User: The target is the sporulation protein YqfC from Eubacteriales, possibly just one domain of it.

Target sequence: MQEHAREAVVSALKLPKDVMMGEVLLSFIGRQAVLIENYRSIVLYTDTLVKLQARNCRVLIHGARLTIEYYTSDEMRIAGFIQSVEFESS

Starting 80-residue minibinder: NNGGLPDPDRMSPQFAEYVVEELEDMAEAKAEGKDPRKDPKHRDNADAMMQIGKLLEKSTNPEIKAKRDRLQSLIAELEQ

A model of the two together, with the target as the first chain:
């Protein structure tokens, strides 16, 4: 049986691993939109390319009339005509 | 459309607020003596935030226009 205090200590000791477990997640609504979770930052934003920095890679979303419709601290939605997605090592 | 630049009138007020907040964080780091273009926290997005901030100054959306003075001040601070 684990106690709350022990679990809190283990969580604090694993803090770097918890950060490393946040993989970037992409959820598509066809080609109309993509919801992106666990990104770190916006590297480039044009109407044909959104490039995002994630923990272990960069995500490139290619398309036309791309817009970032909303965002929270680690979640955003990109809309427009999505043509392709590629990943770059970083 | 701006020939590859995003249209500021398609940017939401929520996204504009995110850009203002990022520019504020960068300005705070600069006031502490850090260079946002080299600081690990900001270096990946510093150029993008500056470029987008300048585009947002051109928005005709009333909610984003309300942020224009703040955007101009932040950009000027960061360019010094």
């Amino acid at each position: 049986m684990q106690e709350h205090a022990r679990e809190a200590v283990v969580s604090a000791l694993k803090l770097p691993k918890d950060v490393m477990m946040g993989e970037v997640l992409l959820s598509f609504i066809g080609r109309q939109a993509v919801l992106i979770e666990n990104y770190r930052s916006i590297v480039l934003y044009t109407d044909t390319l959104v490039k995002l920095q994630a923990r272990n890679c960069r995500v490139l979303i290619h398309g036309a009339r791309l817009t970032i419709e909303y965002y929270t601290s680690d979640e955003m939605r990109i809309a427009g005509f999505i043509q392709s997605v590629e990943f770059e090592s970083s | 459309n701006n020939g590859g630049l995003p249209d500021p009138d398609r940017m939401s007020p929520q996204f504009a607020e995110y850009v203002v907040e990022e520019l504020e964080d960068m300005a705070e780091a600069k006031a502490e003596g850090k260079d946002p273009r080299k600081d690990p926290k900001h270096r990946d997005n510093a150029d993008a935030m500056m470029q987008i901030g300048k585009l947002l100054e051109k928005s005709t959306n009333p909610e984003i226009k309300a942020k224009r003075d703040r955007l101009q001040s932040l950009i000027a601070e960061l360019e010094q």

Where do they meet?

Reply: Mostly on target strands, around nonpolar I42, V43 and I68 and aromatic Y45 and Y71, with charged D47, R58 and R65 also at the site. The binder uses its N-terminal loop, two helices and the loop between them. Every structure and binding effect here is computed rather than measured.

User: Binder M11 rests on target Y45, and Q14 grazes target Y71. Does M11R/Q14R make the binder stickier in the predictions?

Reply: No, it is predicted to be far less sticky, with no reliable pose. Charge may suit the nonpolar contact at position 11 poorly, though neither mutation is tested alone.

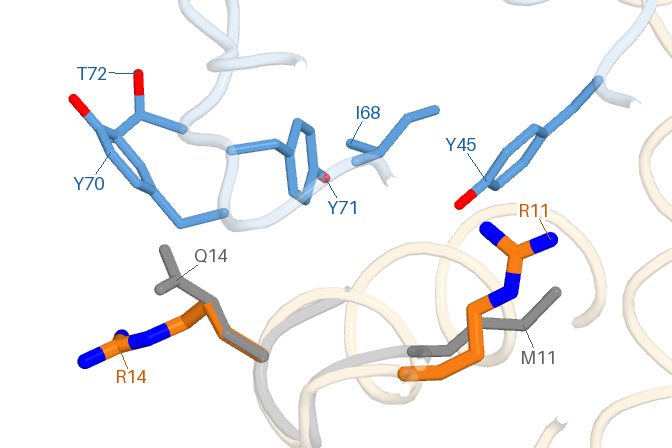
M11R/Q14R on the parent's pose near target Y45 and Y71, with old side chains gray, new ones orange and target residues blue. Here and below, any dashes link polar atoms that lie close in one sampled model; the discussion ignores those that don't recur across predictions.

User: Binder P6 contacts target Y45 and T46, and Y18 meets target I42 and Y71. Would P6M/Y18M strengthen the modelled grip?

Reply: No, the modelled grip weakens greatly, and the binder's placement becomes uncertain. Two flexible methionines may define the surface less well than the rings they replace.

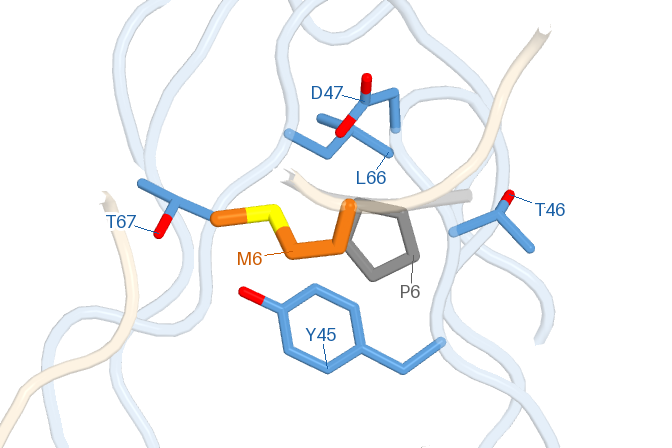
P6M beside target Y45 and T46.

User: Binder S12 and Q14 only brush target E69 and Y71, respectively. Characterise the predicted outcome of S12I/Q14E.

Reply: Severely impaired binding is predicted, without a trustworthy pose. Such marginal contacts do not explain so large a loss.

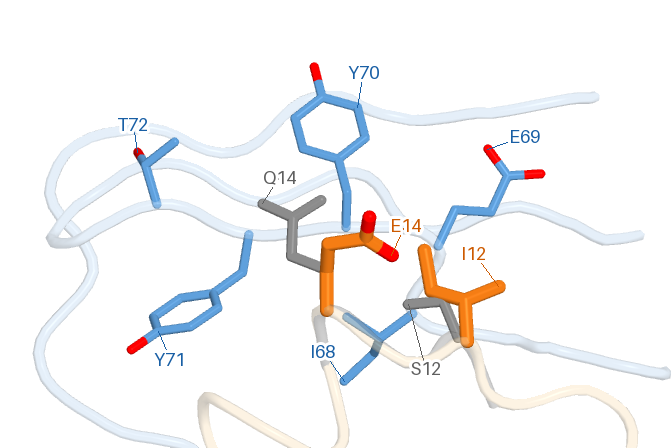
S12I/Q14E on the parent's pose near target E69 and Y71.

User: Binder N1 has no lasting contact, while R10 lies against target T67, near positively charged R65. Predict how N1A/R10L shifts affinity.

Reply: Downward; predicted affinity drops. L10 keeps the contact with target T67 and removes the like-charge pairing, so the contacts leave the decline unexplained.

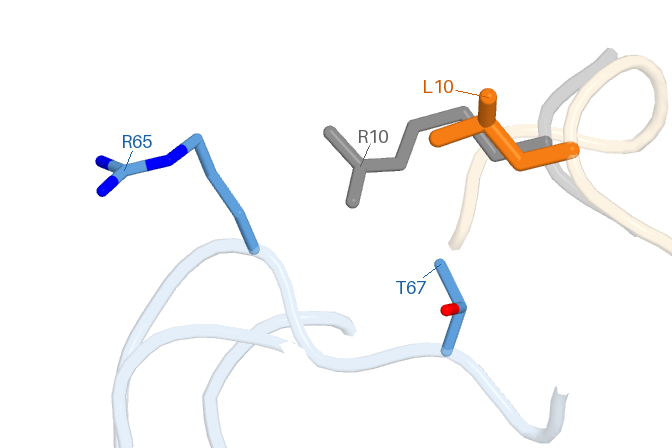
R10L beside target R65 and T67.

User: Binder Q14 skims target Y71, D44 touches target Q53 and salt-bridges R58, and A48 meets target V43. Is modelled complex formation favoured or disfavoured by Q14L/D44N/A48G?

Reply: Strongly disfavoured in the prediction, with no dependable pose. Asparagine lacks the charge for a salt bridge, while glycine removes a packing methyl and can loosen helix 2. Either could contribute.

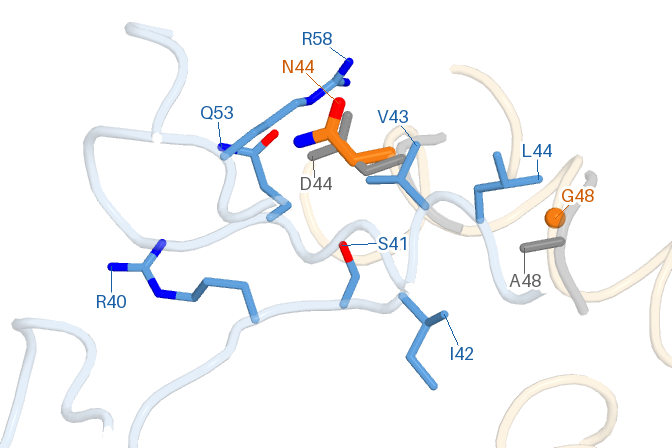
D44N/A48G near target V43, Q53 and R58.

User: In helix 1, binder F15 contacts target I42, Y45 and I68, and Y18 contacts target I42 and Y71. Could you check whether F15V/Y18K gives the target a stronger predicted partner?

Reply: Yes, a far stronger predicted partner, which becomes the parent sequence for further mutations. V15 nestles against target I68, Y70 and Y71, and K18 against target Y71 and T72. Binder E22 gains packing and a hydrogen bond with target Y71. Removing two bulky rings may let the helix settle along this strand.

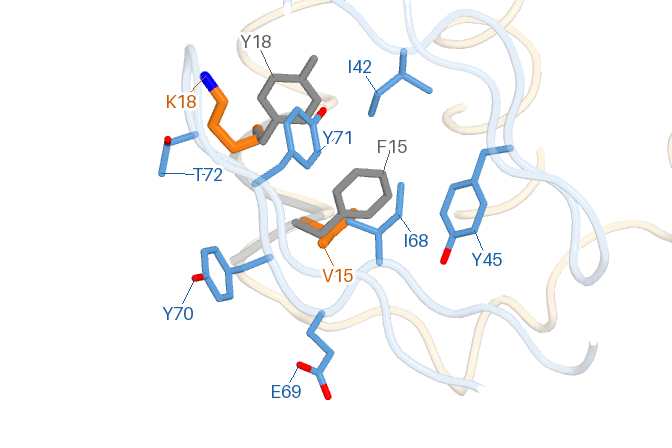
F15V/Y18K beside target I68, Y70, Y71 and T72.

User: Binder loop residue L5 grazes target D47, and D44 pairs with target R58. Is L5I/D44S expected to make the binder stickier?

Reply: No, it is expected to be less sticky. I5 remains marginal, while S44 hydrogen-bonds to target S41 and touches Q53. Those contacts may not repay the lost salt bridge.

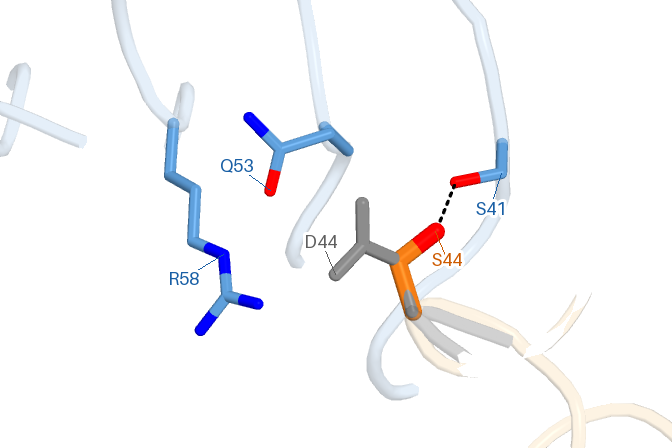
D44S among target S41, Q53 and R58.

User: Binder G4 hydrogen-bonds through its backbone to target D47, V20 has no stable contact, and N45 touches target S41. Would G4R/V20I/N45Q strengthen the computed grip?

Reply: Yes, computed binding strengthens, and this design becomes the parent sequence. R4 and Q45 keep the same partners, and I20 stays off the interface. The backbones of binder N2 and G3 gain hydrogen bonds to target T48, and D44 reaches target V43, although M11 leaves target Y45. Replacing glycine may steady the N-terminal loop, but no mutation can be credited alone.

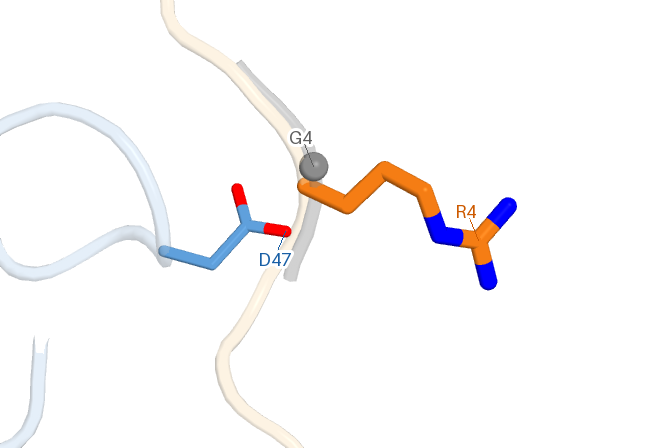
G4R beside target D47.

User: Binder R10 now hydrogen-bonds to the backbone of target R65, and A48 sits against target V43. Predict the direction of affinity with R10Y/A48Y.

Reply: Sharply downward in the prediction, with no convincing pose. Tyrosine may be too large for alanine's space, and the arginine's hydrogen bond may also be missed.

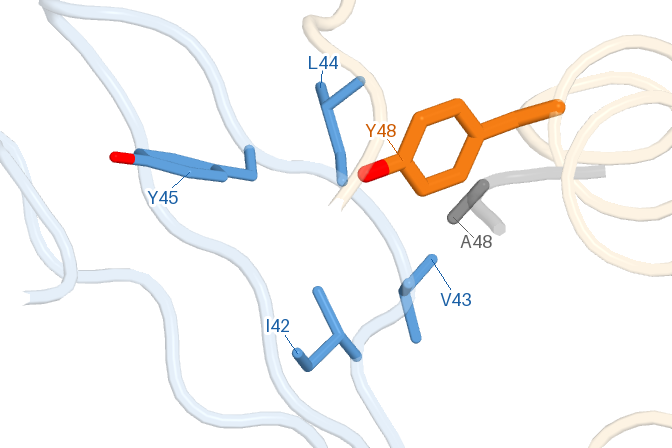
A48Y near target I42, V43 and Y45.

User: Binder G3 makes a backbone hydrogen bond to target T48, and V15 contacts target I68, Y70 and Y71. Does G3F/V15I favour or disfavour the modelled complex?

Reply: It strongly disfavours the modelled complex, leaving the pose unresolved. The loop may need glycine's flexibility, or even one extra carbon may crowd position 15.

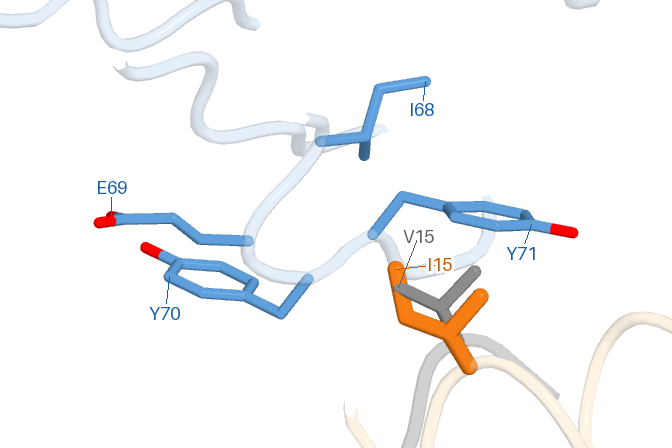
V15I beside target I68, Y70 and Y71.

User: Starting from those same contacts, does G3H/V15Y give a stronger predicted partner than the parent sequence?

Reply: No, a far weaker one is predicted, again without reliable placement. Both designs enlarge both positions, which suggests limited room without showing where.

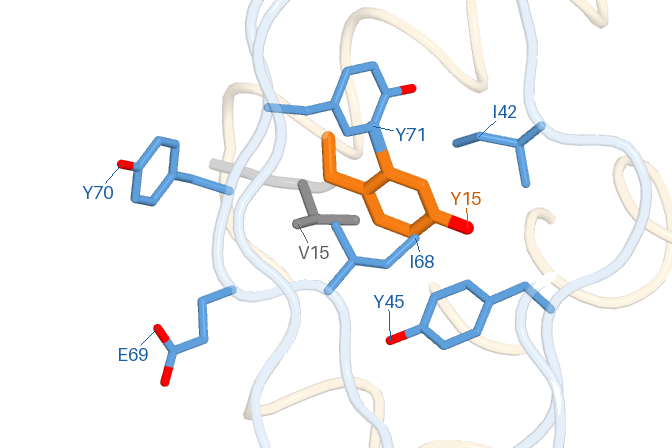
V15Y near target I42, Y45 and I68.

User: Binder R4 holds target D47 through backbone hydrogen bonds, and K18 lies along target Y71 and T72. Does R4Y/K18W make the modelled binder stickier?

Reply: No, it is modelled as much less sticky, and no clear pose emerges. Tryptophan may fit poorly where slender lysine lies, and losing two positive charges could also matter.

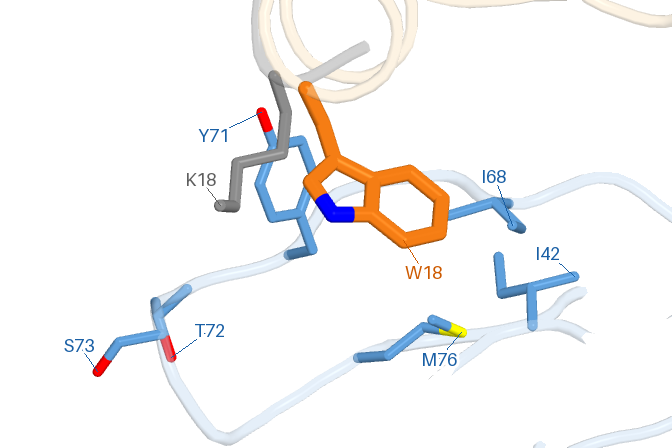
K18W near target Y71, T72 and S73.

User: In helix 1, binder E22 touches and hydrogen-bonds to target Y71, while E28 has no persistent contact. Would E22D/E28A strengthen the predicted grip?

Reply: Yes, predicted binding strengthens, making this the parent sequence. D22 keeps the hydrogen bond without the packing, and A28 stays clear of the target. Binder N2 gains contact with target L49, and Q45 bonds to the backbone of target I42. Meanwhile, binder R10 and Q14 lose hydrogen bonds to the target backbone, R10 sits near the like charge of target R65, and V15 leaves target Y70. Shorter aspartate or helix-friendly alanine may improve the seating, but these mixed changes do not settle it.

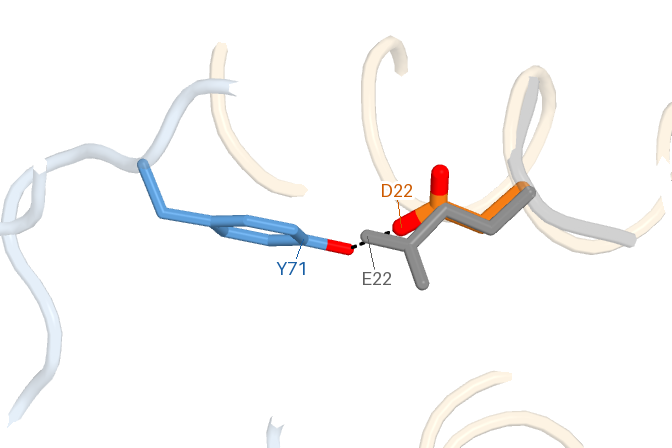
E22D beside target Y71.

User: Binder N2 touches target L44 and L49, and its backbone bonds to target T46 and T48. V15 rests on target I68. Characterise the predicted outcome of N2W/V15N.

Reply: Predicted binding is greatly impaired. W2 only brushes target T48, and binder G3 loses its bond there. N15 and R10 gain hydrogen bonds to the backbones of target I68 and R65, respectively, which apparently cannot replace the N-terminal anchoring and nonpolar packing.

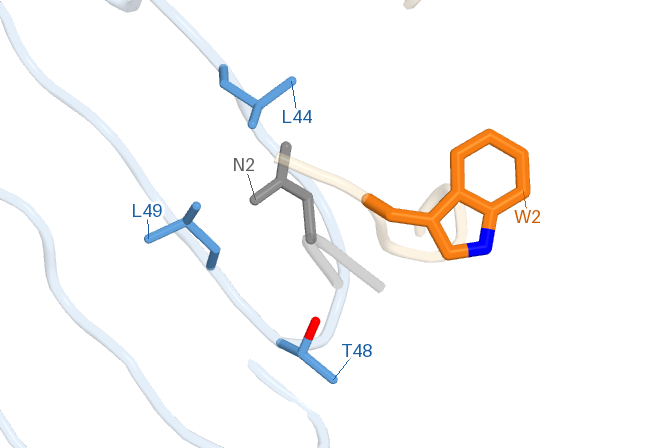
N2W near target L44, T48 and L49.

User: Binder D22 bonds to target Y71, D44 pairs with target R58, and I52 leans on target Y45. Predict which way D22P/D44E/I52M moves affinity.

Reply: Downward; predicted affinity falls steeply, and the binder docks differently. P22 has no stable contact, E44 meets target T72, and M52 meets target Y71. Proline cannot make aspartate's hydrogen bond and may distort helix 1, though all three mutations could contribute.

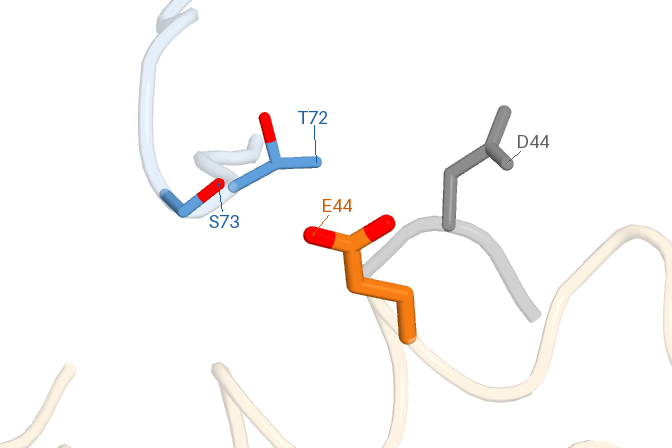
D44E near target T72 and S73, with the parent binder laid onto the new pose.

User: Binder G3 bonds to target T48, V19 contacts target Y71, and Q51 grazes target L44. Is computed complex formation favoured by G3L/V19E/Q51T?

Reply: It is computed to be heavily disfavoured, with no credible pose. Leucine may restrict the loop, and glutamate may bury a charge where valine meets an aromatic ring.

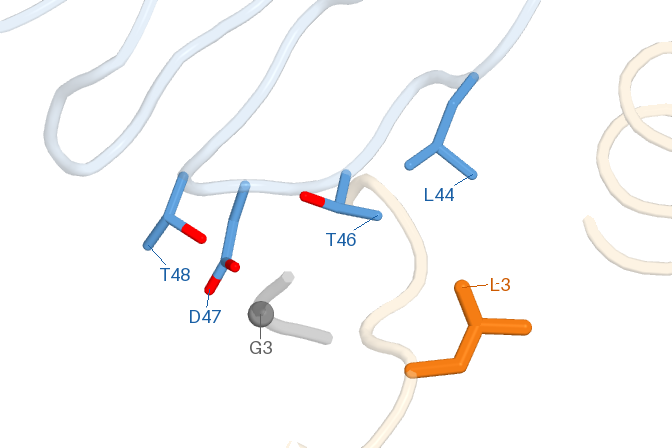
G3L on the parent's pose near target T46, D47 and T48.

User: Binder P6 sits against target Y45 and T46, and K18 against target Y71 and T72. Could you check whether P6I/K18Y gives a stronger predicted partner?

Reply: No, a much weaker one is predicted. I6 keeps proline's partners and adds target D47, while Y18 contacts target Y70 and Y71, with a backbone hydrogen bond to the latter. However, binder N2 loses its hold on target L44, T46 and T48. Proline's rigidity may help position that tip.

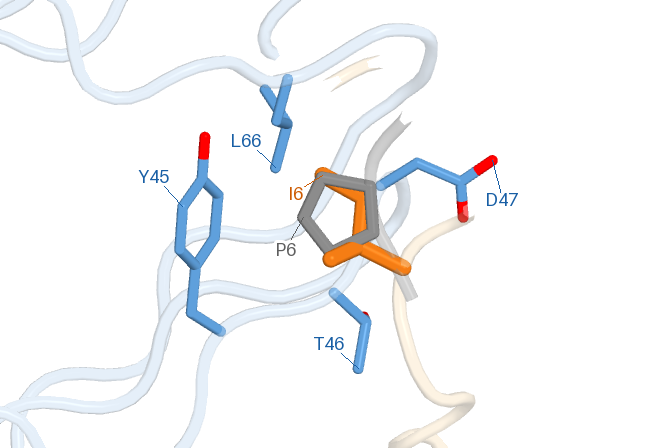
P6I beside target Y45, T46 and D47.

User: Binder R4 bonds to target D47, D44 salt-bridges target R58, and Q45 touches target S41 and I42, bonding to the latter's backbone. Is R4D/D44E/Q45N expected to be stickier?

Reply: No, the expectation is a less sticky binder. D4 keeps a backbone bond but brings like charge near target D47, and binder G3 loses its bond to target T48. E44 trades target R58 for a salt bridge with R40 and contacts with S41 and Q53, while N45 retains only target S41. Binder R10 regains its bond to the backbone of target R65. Repulsion and the shorter reach at position 45 may outweigh the gains.

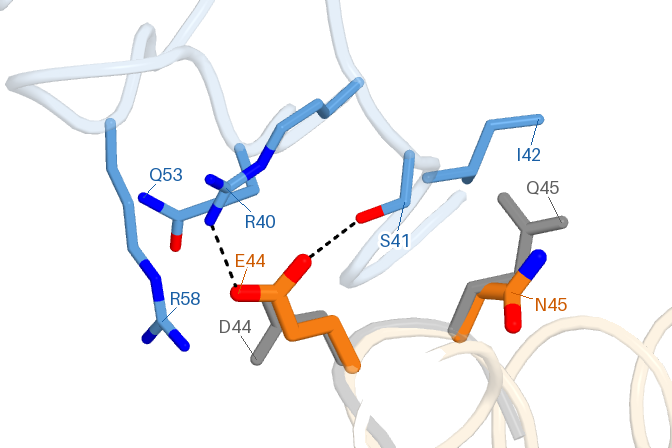
D44E/Q45N among target R40, S41, I42 and R58.

User: Which design comes out best, and what does this target want?

Reply: The design carrying G4R/F15V/Y18K/V20I/E22D/E28A/N45Q. It is predicted to bind far better than the start, with a confidently modelled interface.

Final sequence: NNGRLPDPDRMSPQVAEKVIEDLEDMAAAKAEGKDPRKDPKHRDQADAMMQIGKLLEKSTNPEIKAKRDRLQSLIAELEQ

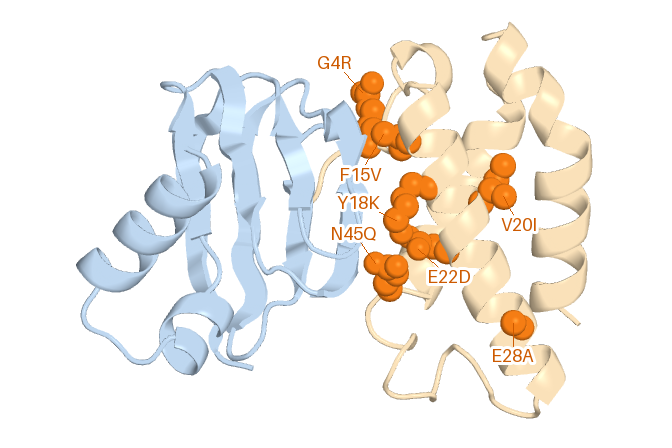
The whole final complex, with the target pale blue, the binder pale orange and side chains that differ from the start as orange spheres.

Reply: Every design combines mutations, so preferences at single positions are inferences. The predictions favour an N-terminal loop whose backbone at positions 2 to 4 hydrogen-bonds to target T46, D47 and T48, with compact N2, flexible G3 and rigid P6.

In helix 1, they favour small nonpolar V15 against target I68, with slender K18, nonpolar V19 and hydrogen-bonding D22 around target Y71. Further along, they favour short, acidic D44 facing target R58, and the longer amide Q45 reaching the backbone of target I42. Small A48 and nonpolar M49 cover target I42, while nonpolar I52 covers target Y45.

The predictions disfavour designs with bulky residues at binder positions 2, 3, 15, 18 or 48, acids at 4 or 19, proline at 22, or replacements for P6 or D44.